# Side-chain swaps in a minibinder against a Mangrovicoccus gene transfer agent family protein

Target, a gene transfer agent family protein from Mangrovicoccus (possibly a single domain): MLGVLLKTLDGAEEYRLRFTTNAMVAFEEETGTTVLSVVKVFDKGNEAEIRFATVRMLAWACLLDGRPGITQVEAGEVIDACGGVARVMPAIGEAIRAAFPEEPGGKTRGNGRRAGKKPASTGAA

Starting minibinder: MSEREIFLRGIRRAKRIYREQGVDAFYRELERVERELPFDSPFLEGYLFFYFNIQLVLVRERRRAQ

The predicted pose of the binder on its target:
Amino acid sequence: MLGVLLKTLDGAEEYRLRFTTNAMVAFEEETGTTVLSVVKVFDKGNEAEIRFATVRMLAWACLLDGRPGITQVEAGEVIDACGGVARVMPAIGEAIRAAFPEEPGGKTRGNGRRAGKKPASTGAA
Amino acid sequence: MSEREIFLRGIRRAKRIYREQGVDAFYRELERVERELPFDSPFLEGYLFFYFNIQLVLVRERRRAQ
């Protein structure tokens, strides 16, 4: 139930993103870095230095709870089906944020289900 | 201008709004930009990237208080 829903552009599938303890461990084992280390890049004004590969790895880690055994290649395919790394990033951020719920000023731009809540538009993505 | 340069401009604009006006102002501006720009706009993608960063910043600030 908990987590952030990520819907494919064609609306055919939904994926649950959860930043569980297992997701955190999986991410750290694969990358050698913690998720909070990613934040340091922006603190130093190096906005261009966050790697989309890191975001892909976070997506993979967040998918594990709903899809045990999902590979990094398969996670990349999910990202592509959902509109690419930039479009998936808000949902990943919200999933990570939901794992630490008591943040001051800590609302998201929506009421929680941002990725699945966009107003319907006619036609494809 | 290249798509990368437009993307970086989006990030810098989002960062400026956040720093000068706060997170709620940034969220409102992101909603406006999502309505007004194309789905694949590099400028919008810069805002989305900054939105991701802010979620992590807020987590980091919470954990530092402990």

All structures and binding changes described here were computed, and none was confirmed by experiment.

## 1. Y18F+R62G

In the Y18F+R62G mutant, the predicted interaction with the target was greatly weakened relative to the starting design. No reliable pose emerged. Binder Tyr18, in helix 1, had made no steady target contact, whereas Arg62, in helix 3, had formed a salt bridge with target Glu102. The swaps removed a hydroxyl group and a positive charge together, so neither could be singled out.

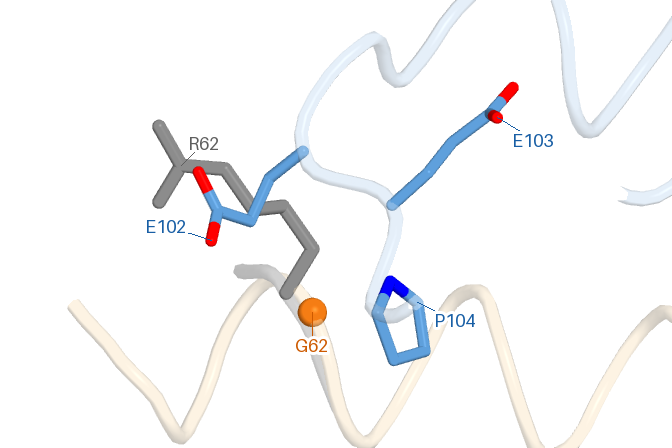
R62G near target Glu102, Glu103 and Pro104, with the old side chain in gray, the new in orange and target residues in blue. In every panel, a dashed line is a polar contact in that particular model; the description keeps to bonds found in a majority of the models.

## 2. Y18F+F39L

Y18F+F39L, modelled against the target, showed a large loss in affinity. Binder Phe39, in the loop before helix 3, had rested against target Leu9, Gly83 and Arg87, with a backbone hydrogen bond to the last. With a smaller leucine there and the hydroxyl again missing from position 18, the binder could not be placed with confidence.

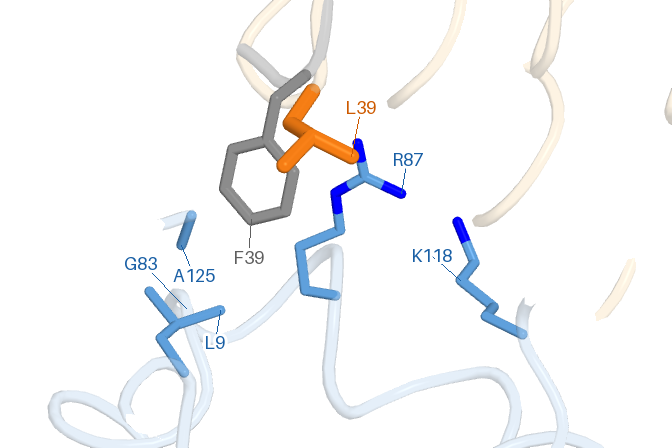
F39L overlaid on the earlier pose, near target Leu9, Gly83 and Arg87.

## 3. F39L

Weaker binding was computed for F39L alone. Binder Leu39 still touched target Arg87 but gave up Leu9, Gly83 and the hydrogen bond, suggesting that it covered this patch less well in the starting pose. Binder Phe7 and Val57 also lost contact with target Phe52 and Val39, respectively. The decline was milder than for Y18F+F39L, which implicated Y18F in that result.

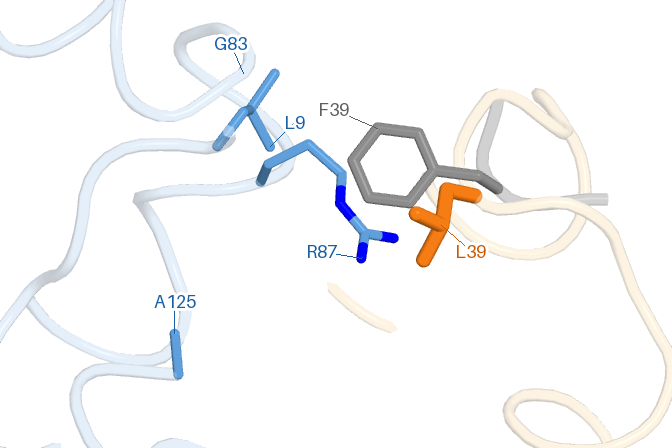
F39L beside target Leu9, Gly83 and Arg87.

## 4. Y18F+F49M

Y18F+F49M was predicted to destabilize the complex severely. Binder Phe49, in helix 3, had lain against the hydrophobic target residues Ile50, Phe52 and Met89. Methionine is a chemically reasonable partner for such a surface, but the mutant gave no dependable pose in which to judge it apart from Y18F.

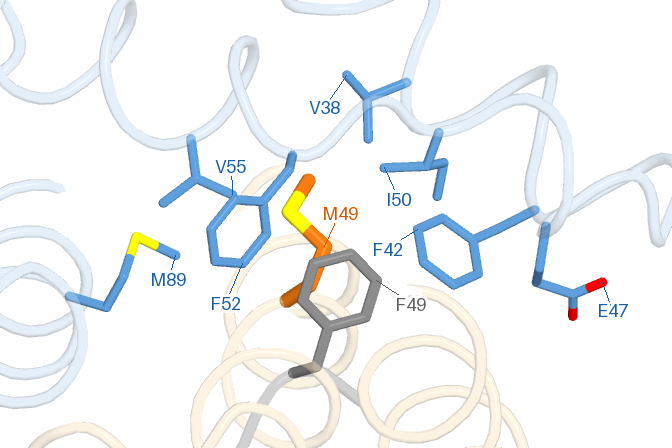
F49M among target Phe42, Ile50, Phe52, Val55 and Met89.

## 5. Y18F+L30V

In prediction, Y18F+L30V fell far short of the current lead, still the starting design. Binder Leu30, in helix 2, had touched target Arg109, and no trustworthy pose was found once it was shortened. Every mutant carrying Y18F had now behaved this way. Tyr18 may support the binder's own fold, although target contacts offered no explanation and the swap was never tested alone.

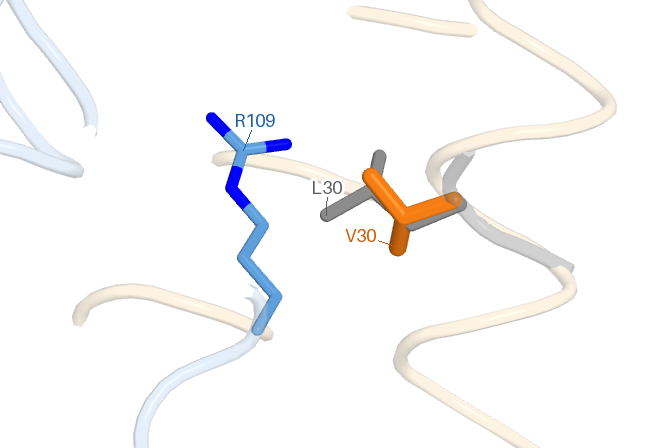
L30V overlaid on the earlier pose, beside target Arg109.

## 6. L48G+N53Y

For L48G+N53Y, predicted affinity rose relative to the current lead. Both swaps lay in helix 3. Binder Asn53 had touched only target Phe42; tyrosine also reached Val39 and hydrogen-bonded to Asp43, matching a ring to the hydrophobic side chains and a hydroxyl to the neighbouring acid. Binder Leu48 had pressed against target Ala86, Arg87 and Pro90, whereas glycine only grazed that helix.

The pose shifted, perhaps because the lost bulk allowed it. Binder Arg4 gained a hydrogen bond to the backbone of target Ile50, Ile11 met target Phe42, and Leu44 met target Ala86. Some contacts disappeared, including that of binder Phe39 with target Arg87. The credit belonged to the pair, and both swaps were carried forward.

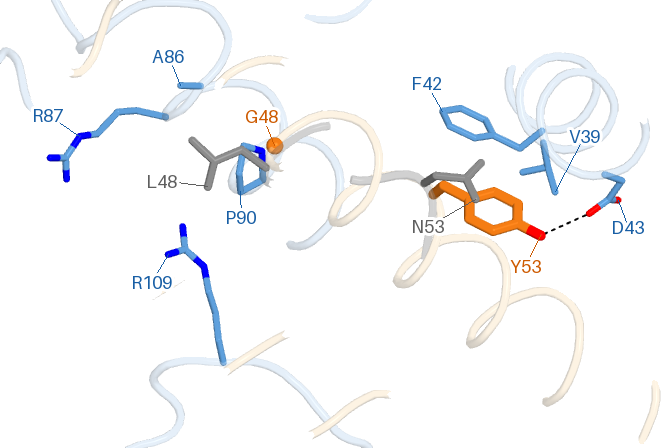
N53Y and L48G with target Val39, Phe42, Asp43, Ala86, Arg87 and Pro90.

## 7. F52V

With F52V, the modelled interaction was much weakened. Binder Phe52, in helix 3, had filled a hydrophobic site formed by target Leu58, Met89, Ile92, Gly93 and Ile96. Valine reached only Met89 and Ile92, and was probably too small for the space. The pose moved, and binder Gln55 and Leu58 lost their hold on target Arg97.

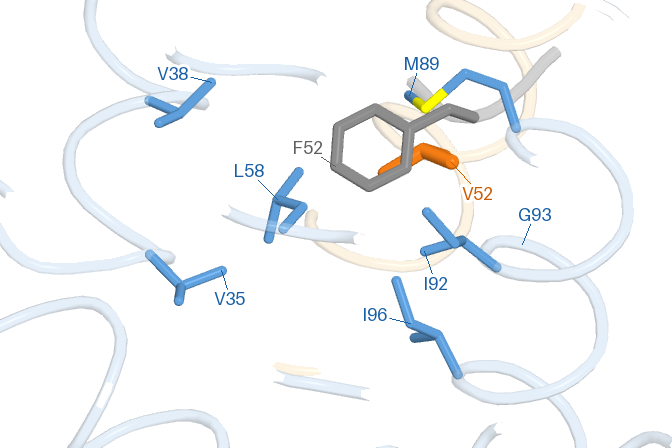
F52V among target Leu58, Met89, Ile92, Gly93 and Ile96.

## 8. Y51R

Evaluated against the target, Y51R gave a large predicted loss in affinity. Binder Tyr51, in helix 3, had lain against target Pro90 and Glu94 and hydrogen-bonded to the latter. Arginine might have paired with the glutamate, yet it kept only Pro90, suggesting that the ring's shape and hydroxyl placement mattered more than charge. Binder Gln55 traded its hydrogen bond with target Arg97 for one to the Pro90 backbone, and binder Arg4 came near the like charge of the target's own Arg51.

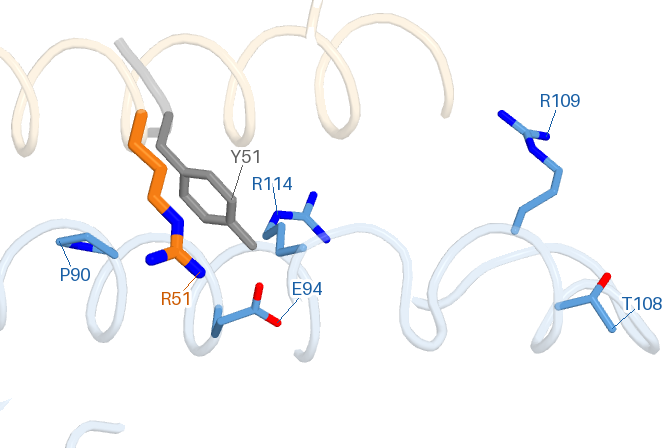
Y51R near target Pro90, Glu94 and Arg109.

## 9. L56W

Much weaker binding was computed for L56W. Binder Leu56, in helix 3, had fitted among target Val35, Val39 and Ile96. Tryptophan exchanged Val35 for Phe19, while binder Glu45, Phe52 and Leu58 lost contact with target Ala86, Gly93 and Arg97, respectively. The bulky indole probably kept the helix from seating properly.

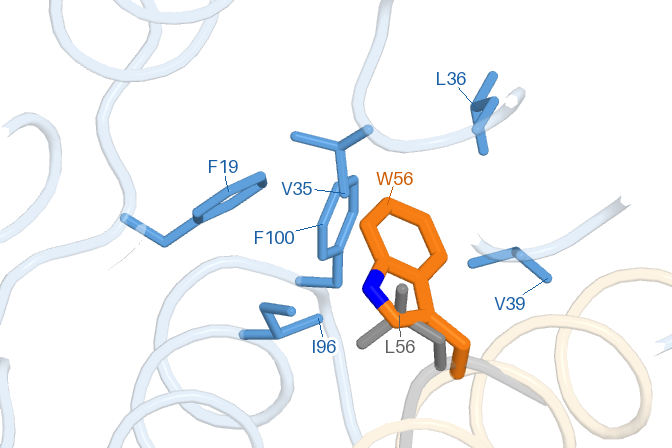
L56W among target Phe19, Val35, Val39 and Ile96.

## 10. Y53N

The predicted effect of Y53N was a strong destabilization of the complex. Restoring asparagine removed the helix 3 tyrosine that had covered target Val39 and Phe42 and bonded to Asp43, and no credible pose remained. Because binder Gly48 was retained, L48G evidently could not provide the earlier gain without Tyr53.

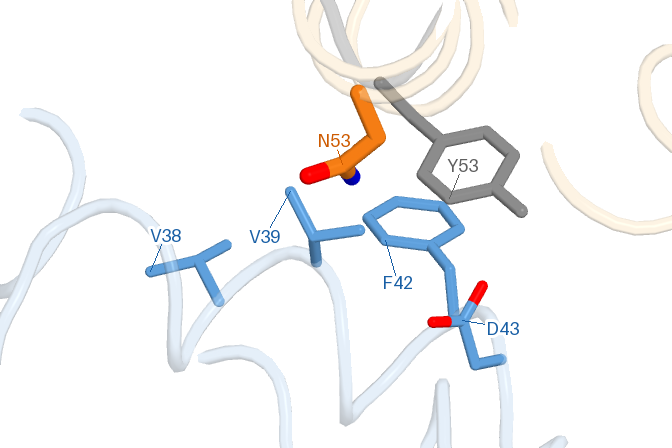
Y53N overlaid on the earlier pose, near target Val39, Phe42 and Asp43.

## 11. E45L

E45L underperformed the current lead by a wide predicted margin. Binder Glu45, early in helix 3, had leaned on target Val85 and Ala86. Leucine might seem suited to these nonpolar neighbours, but the mutant had no well-defined pose. The glutamate had made no salt bridge with the target, and its contacts did not explain the result.

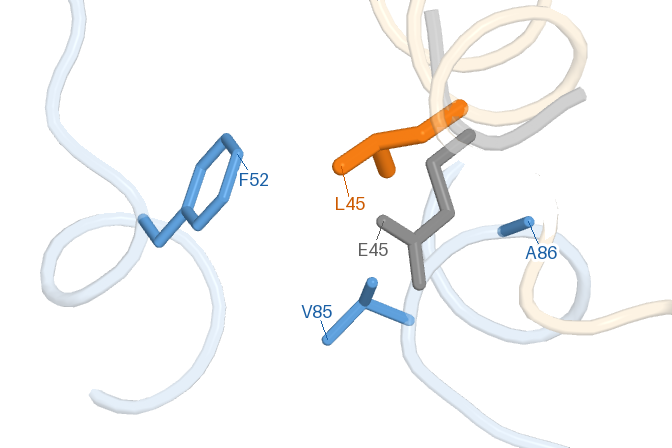
E45L near target Phe52, Val85 and Ala86.

## 12. F49M

For F49M, computed affinity rose above that of the current lead. Binder Phe49 had by then been lying against target Phe42, Ile50, Val55 and Met89; methionine kept all of these and added Val85. Its flexible, nonpolar chain presumably followed the pocket better than a rigid ring. The earlier result with Y18F+F49M therefore did not rule out methionine, although the background had also changed. F49M was carried forward.

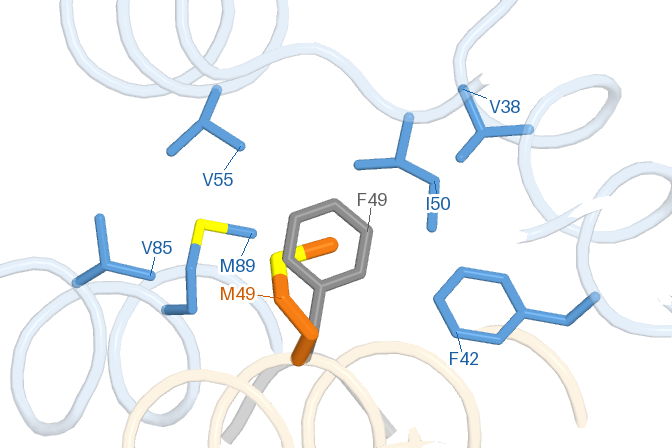
F49M among target Phe42, Ile50, Val55, Val85 and Met89.

## 13. R4T+M49Q

In the R4T+M49Q mutant, the predicted interaction was sharply weakened, and the binder's placement became uncertain. Binder Arg4, in helix 1, had hydrogen-bonded to the backbone of target Ala48 and Ile50, probably beyond a threonine's reach. Glutamine offered a polar amide to the hydrophobic pocket that binder Met49 had occupied. Either swap, or both, could have been responsible.

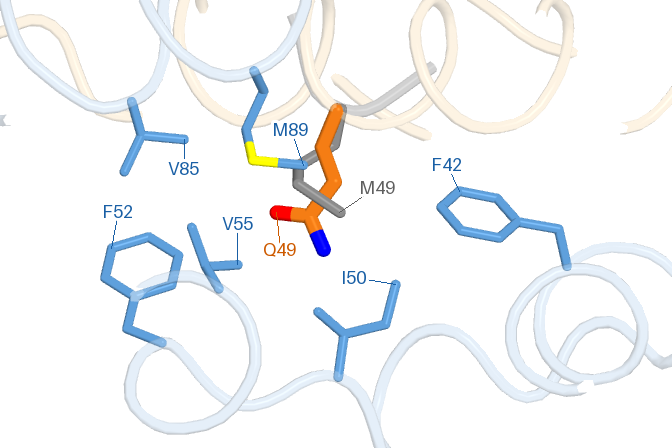
M49Q overlaid on the earlier pose, among target Phe42, Ile50, Val55, Val85 and Met89.

## 14. F39L

F39L, modelled on the current lead, gave a gain in affinity. Binder Phe39 had been touching target Leu9 and Gly83, having already lost Arg87. Leucine kept Leu9, released Gly83 and recovered Arg87. The same swap had been unfavourable in the starting design, so the shifted pose had probably changed which shape suited the loop. F39L was carried forward.

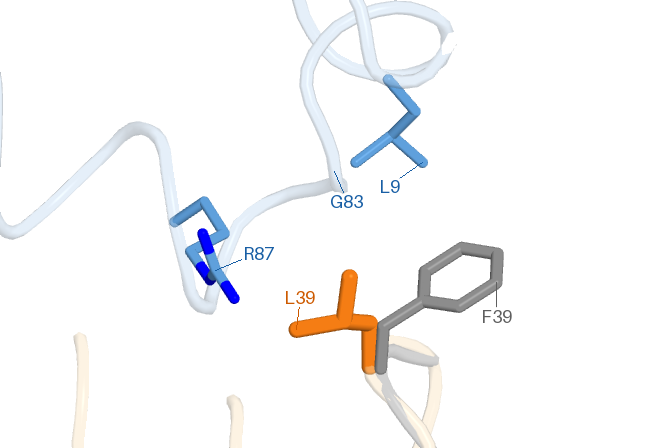
F39L with target Leu9, Gly83 and Arg87.

## 15. R62G

Essentially unaltered binding was computed for R62G. Binder Arg62 had formed a salt bridge with target Glu102, touched Pro101 and hydrogen-bonded to the Phe100 backbone, but it had also sat close to the positive Arg97. Glycine merely brushed Glu102. Relief of that repulsion may have offset the losses, or these peripheral contacts may have contributed little. Arg62 was retained.

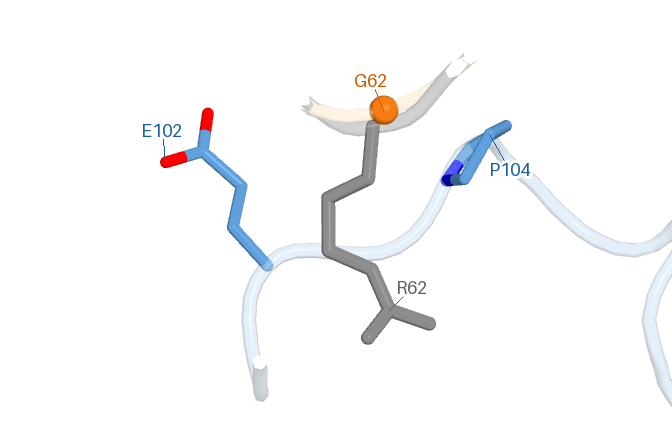
R62G near target Glu102 and Pro104, with the old binder overlaid on the new pose.

## 16. L30V

L30V was predicted to leave the complex about as stable as before. In this pose, neither leucine nor valine at this helix 2 position made steady contact with the target, which probably explained the tolerance. The result added to the suspicion that Y18F had driven the decline of Y18F+L30V. The swap was not adopted.

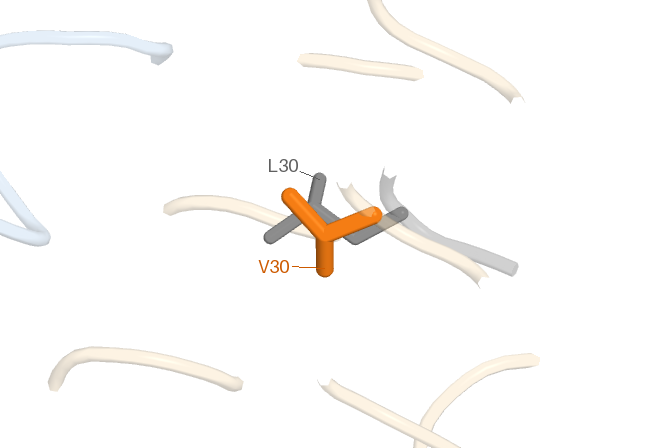
L30V, with no target residue close enough to be drawn.

## 17. R63Q

R63Q roughly matched the current lead in prediction. Binder Arg63, near the end of helix 3, had only skimmed target Leu36 and Phe100, and glutamine skimmed Phe100 alone. With no salt bridge to lose, the charge appeared dispensable. The current lead stayed unchanged.

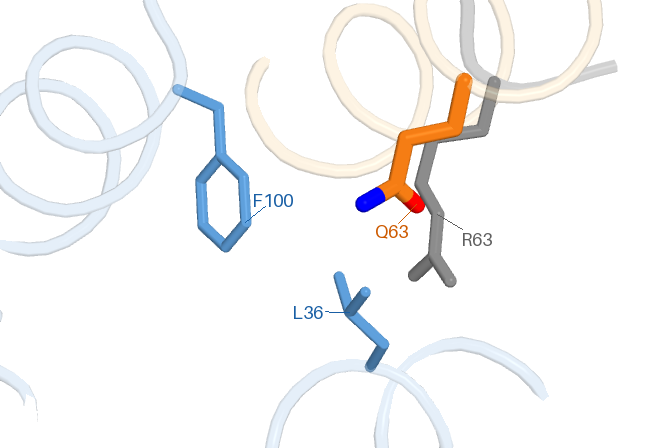
R63Q near target Leu36 and Phe100.

## 18. L39W+Y53V

For L39W+Y53V, predicted affinity fell below that of the current lead. Tryptophan in the binder's loop touched target Leu9 and Gly83 but not Arg87, much like the phenylalanine that leucine had replaced. Binder Val53 kept target Phe42 but lost Val39 and the hydrogen bond to Asp43.

Helix 3 gained contacts with target Leu36 and Val39 through other residues, while helix 1 lost contacts with target Glu47, Ala48 and Phe52. The cost could not be divided between the swaps.

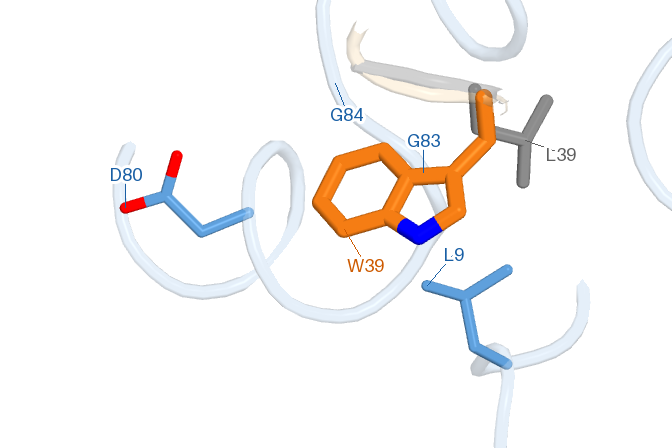
L39W near target Leu9, Gly83 and Gly84, with the old binder overlaid on the new pose.

## 19. M49H

With M49H, the computed interaction was greatly weakened. Histidine kept target Ile50 and Met89 but lost Phe42, Val55 and Val85, which binder Met49 had reached. A shorter, rigid, polar ring seemed poorly suited to this hydrophobic pocket. Binder Lys15 also lost its hydrogen bond to the backbone of target Phe42, and binder Leu39 parted from target Arg87.

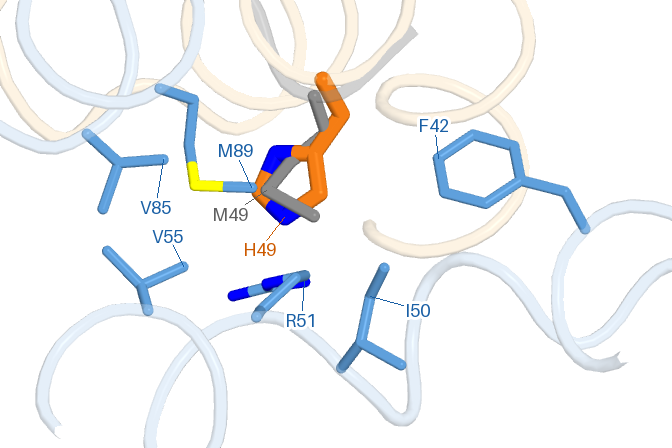
M49H among target Phe42, Ile50, Val55, Val85 and Met89.

## What the target wants from a binder

The best design combined F39L+L48G+F49M+N53Y. It had a confidently modelled interface and was predicted to bind far better than the starting design.

Final minibinder: MSEREIFLRGIRRAKRIYREQGVDAFYRELERVERELPLDSPFLEGYGMFYFYIQLVLVRERRRAQ

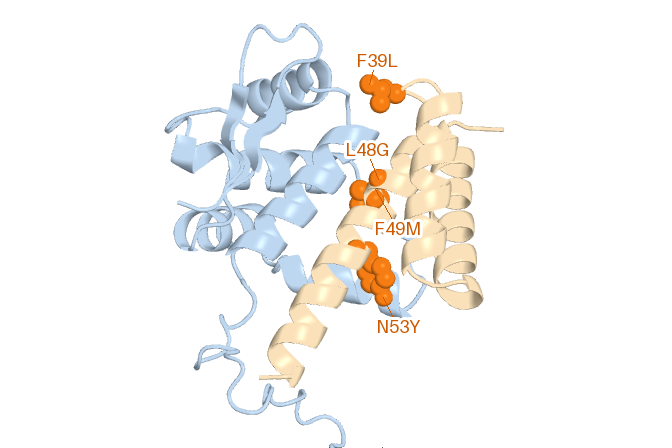
The final complex, with the target in pale blue, the binder in pale orange and side chains that differ from the start as orange spheres.

The predictions favoured an interface carried by binder helix 3, with hydrophobic side chains sized to their sites. Flexible Met49 suited the pocket between target Phe42, Ile50, Val55, Val85 and Met89. Large, aromatic Phe52 suited target Leu58, Met89, Ile92 and Gly93, and medium-sized Leu56 suited target Val35, Val39 and Ile96. Binder Tyr51 and Tyr53 each combined ring packing with a hydrogen bond to a target acid, Glu94 and Asp43 respectively.

Binder Gly48 was favoured in company with Tyr53, and Leu39 only in the later pose. Helix 1 added hydrogen bonds from Arg4 to the target backbone and a salt bridge from Lys15 to target Glu47, though neither residue was tested alone. Binder positions 30, 62 and 63 tolerated the single swaps tried.

The predictions argued against polar residues at binder position 49, a smaller side chain at 52, a bulkier one at 56, and replacing Tyr51 or Tyr53. They also favoured keeping binder Glu45 and probably Tyr18, for reasons that target contacts did not reveal.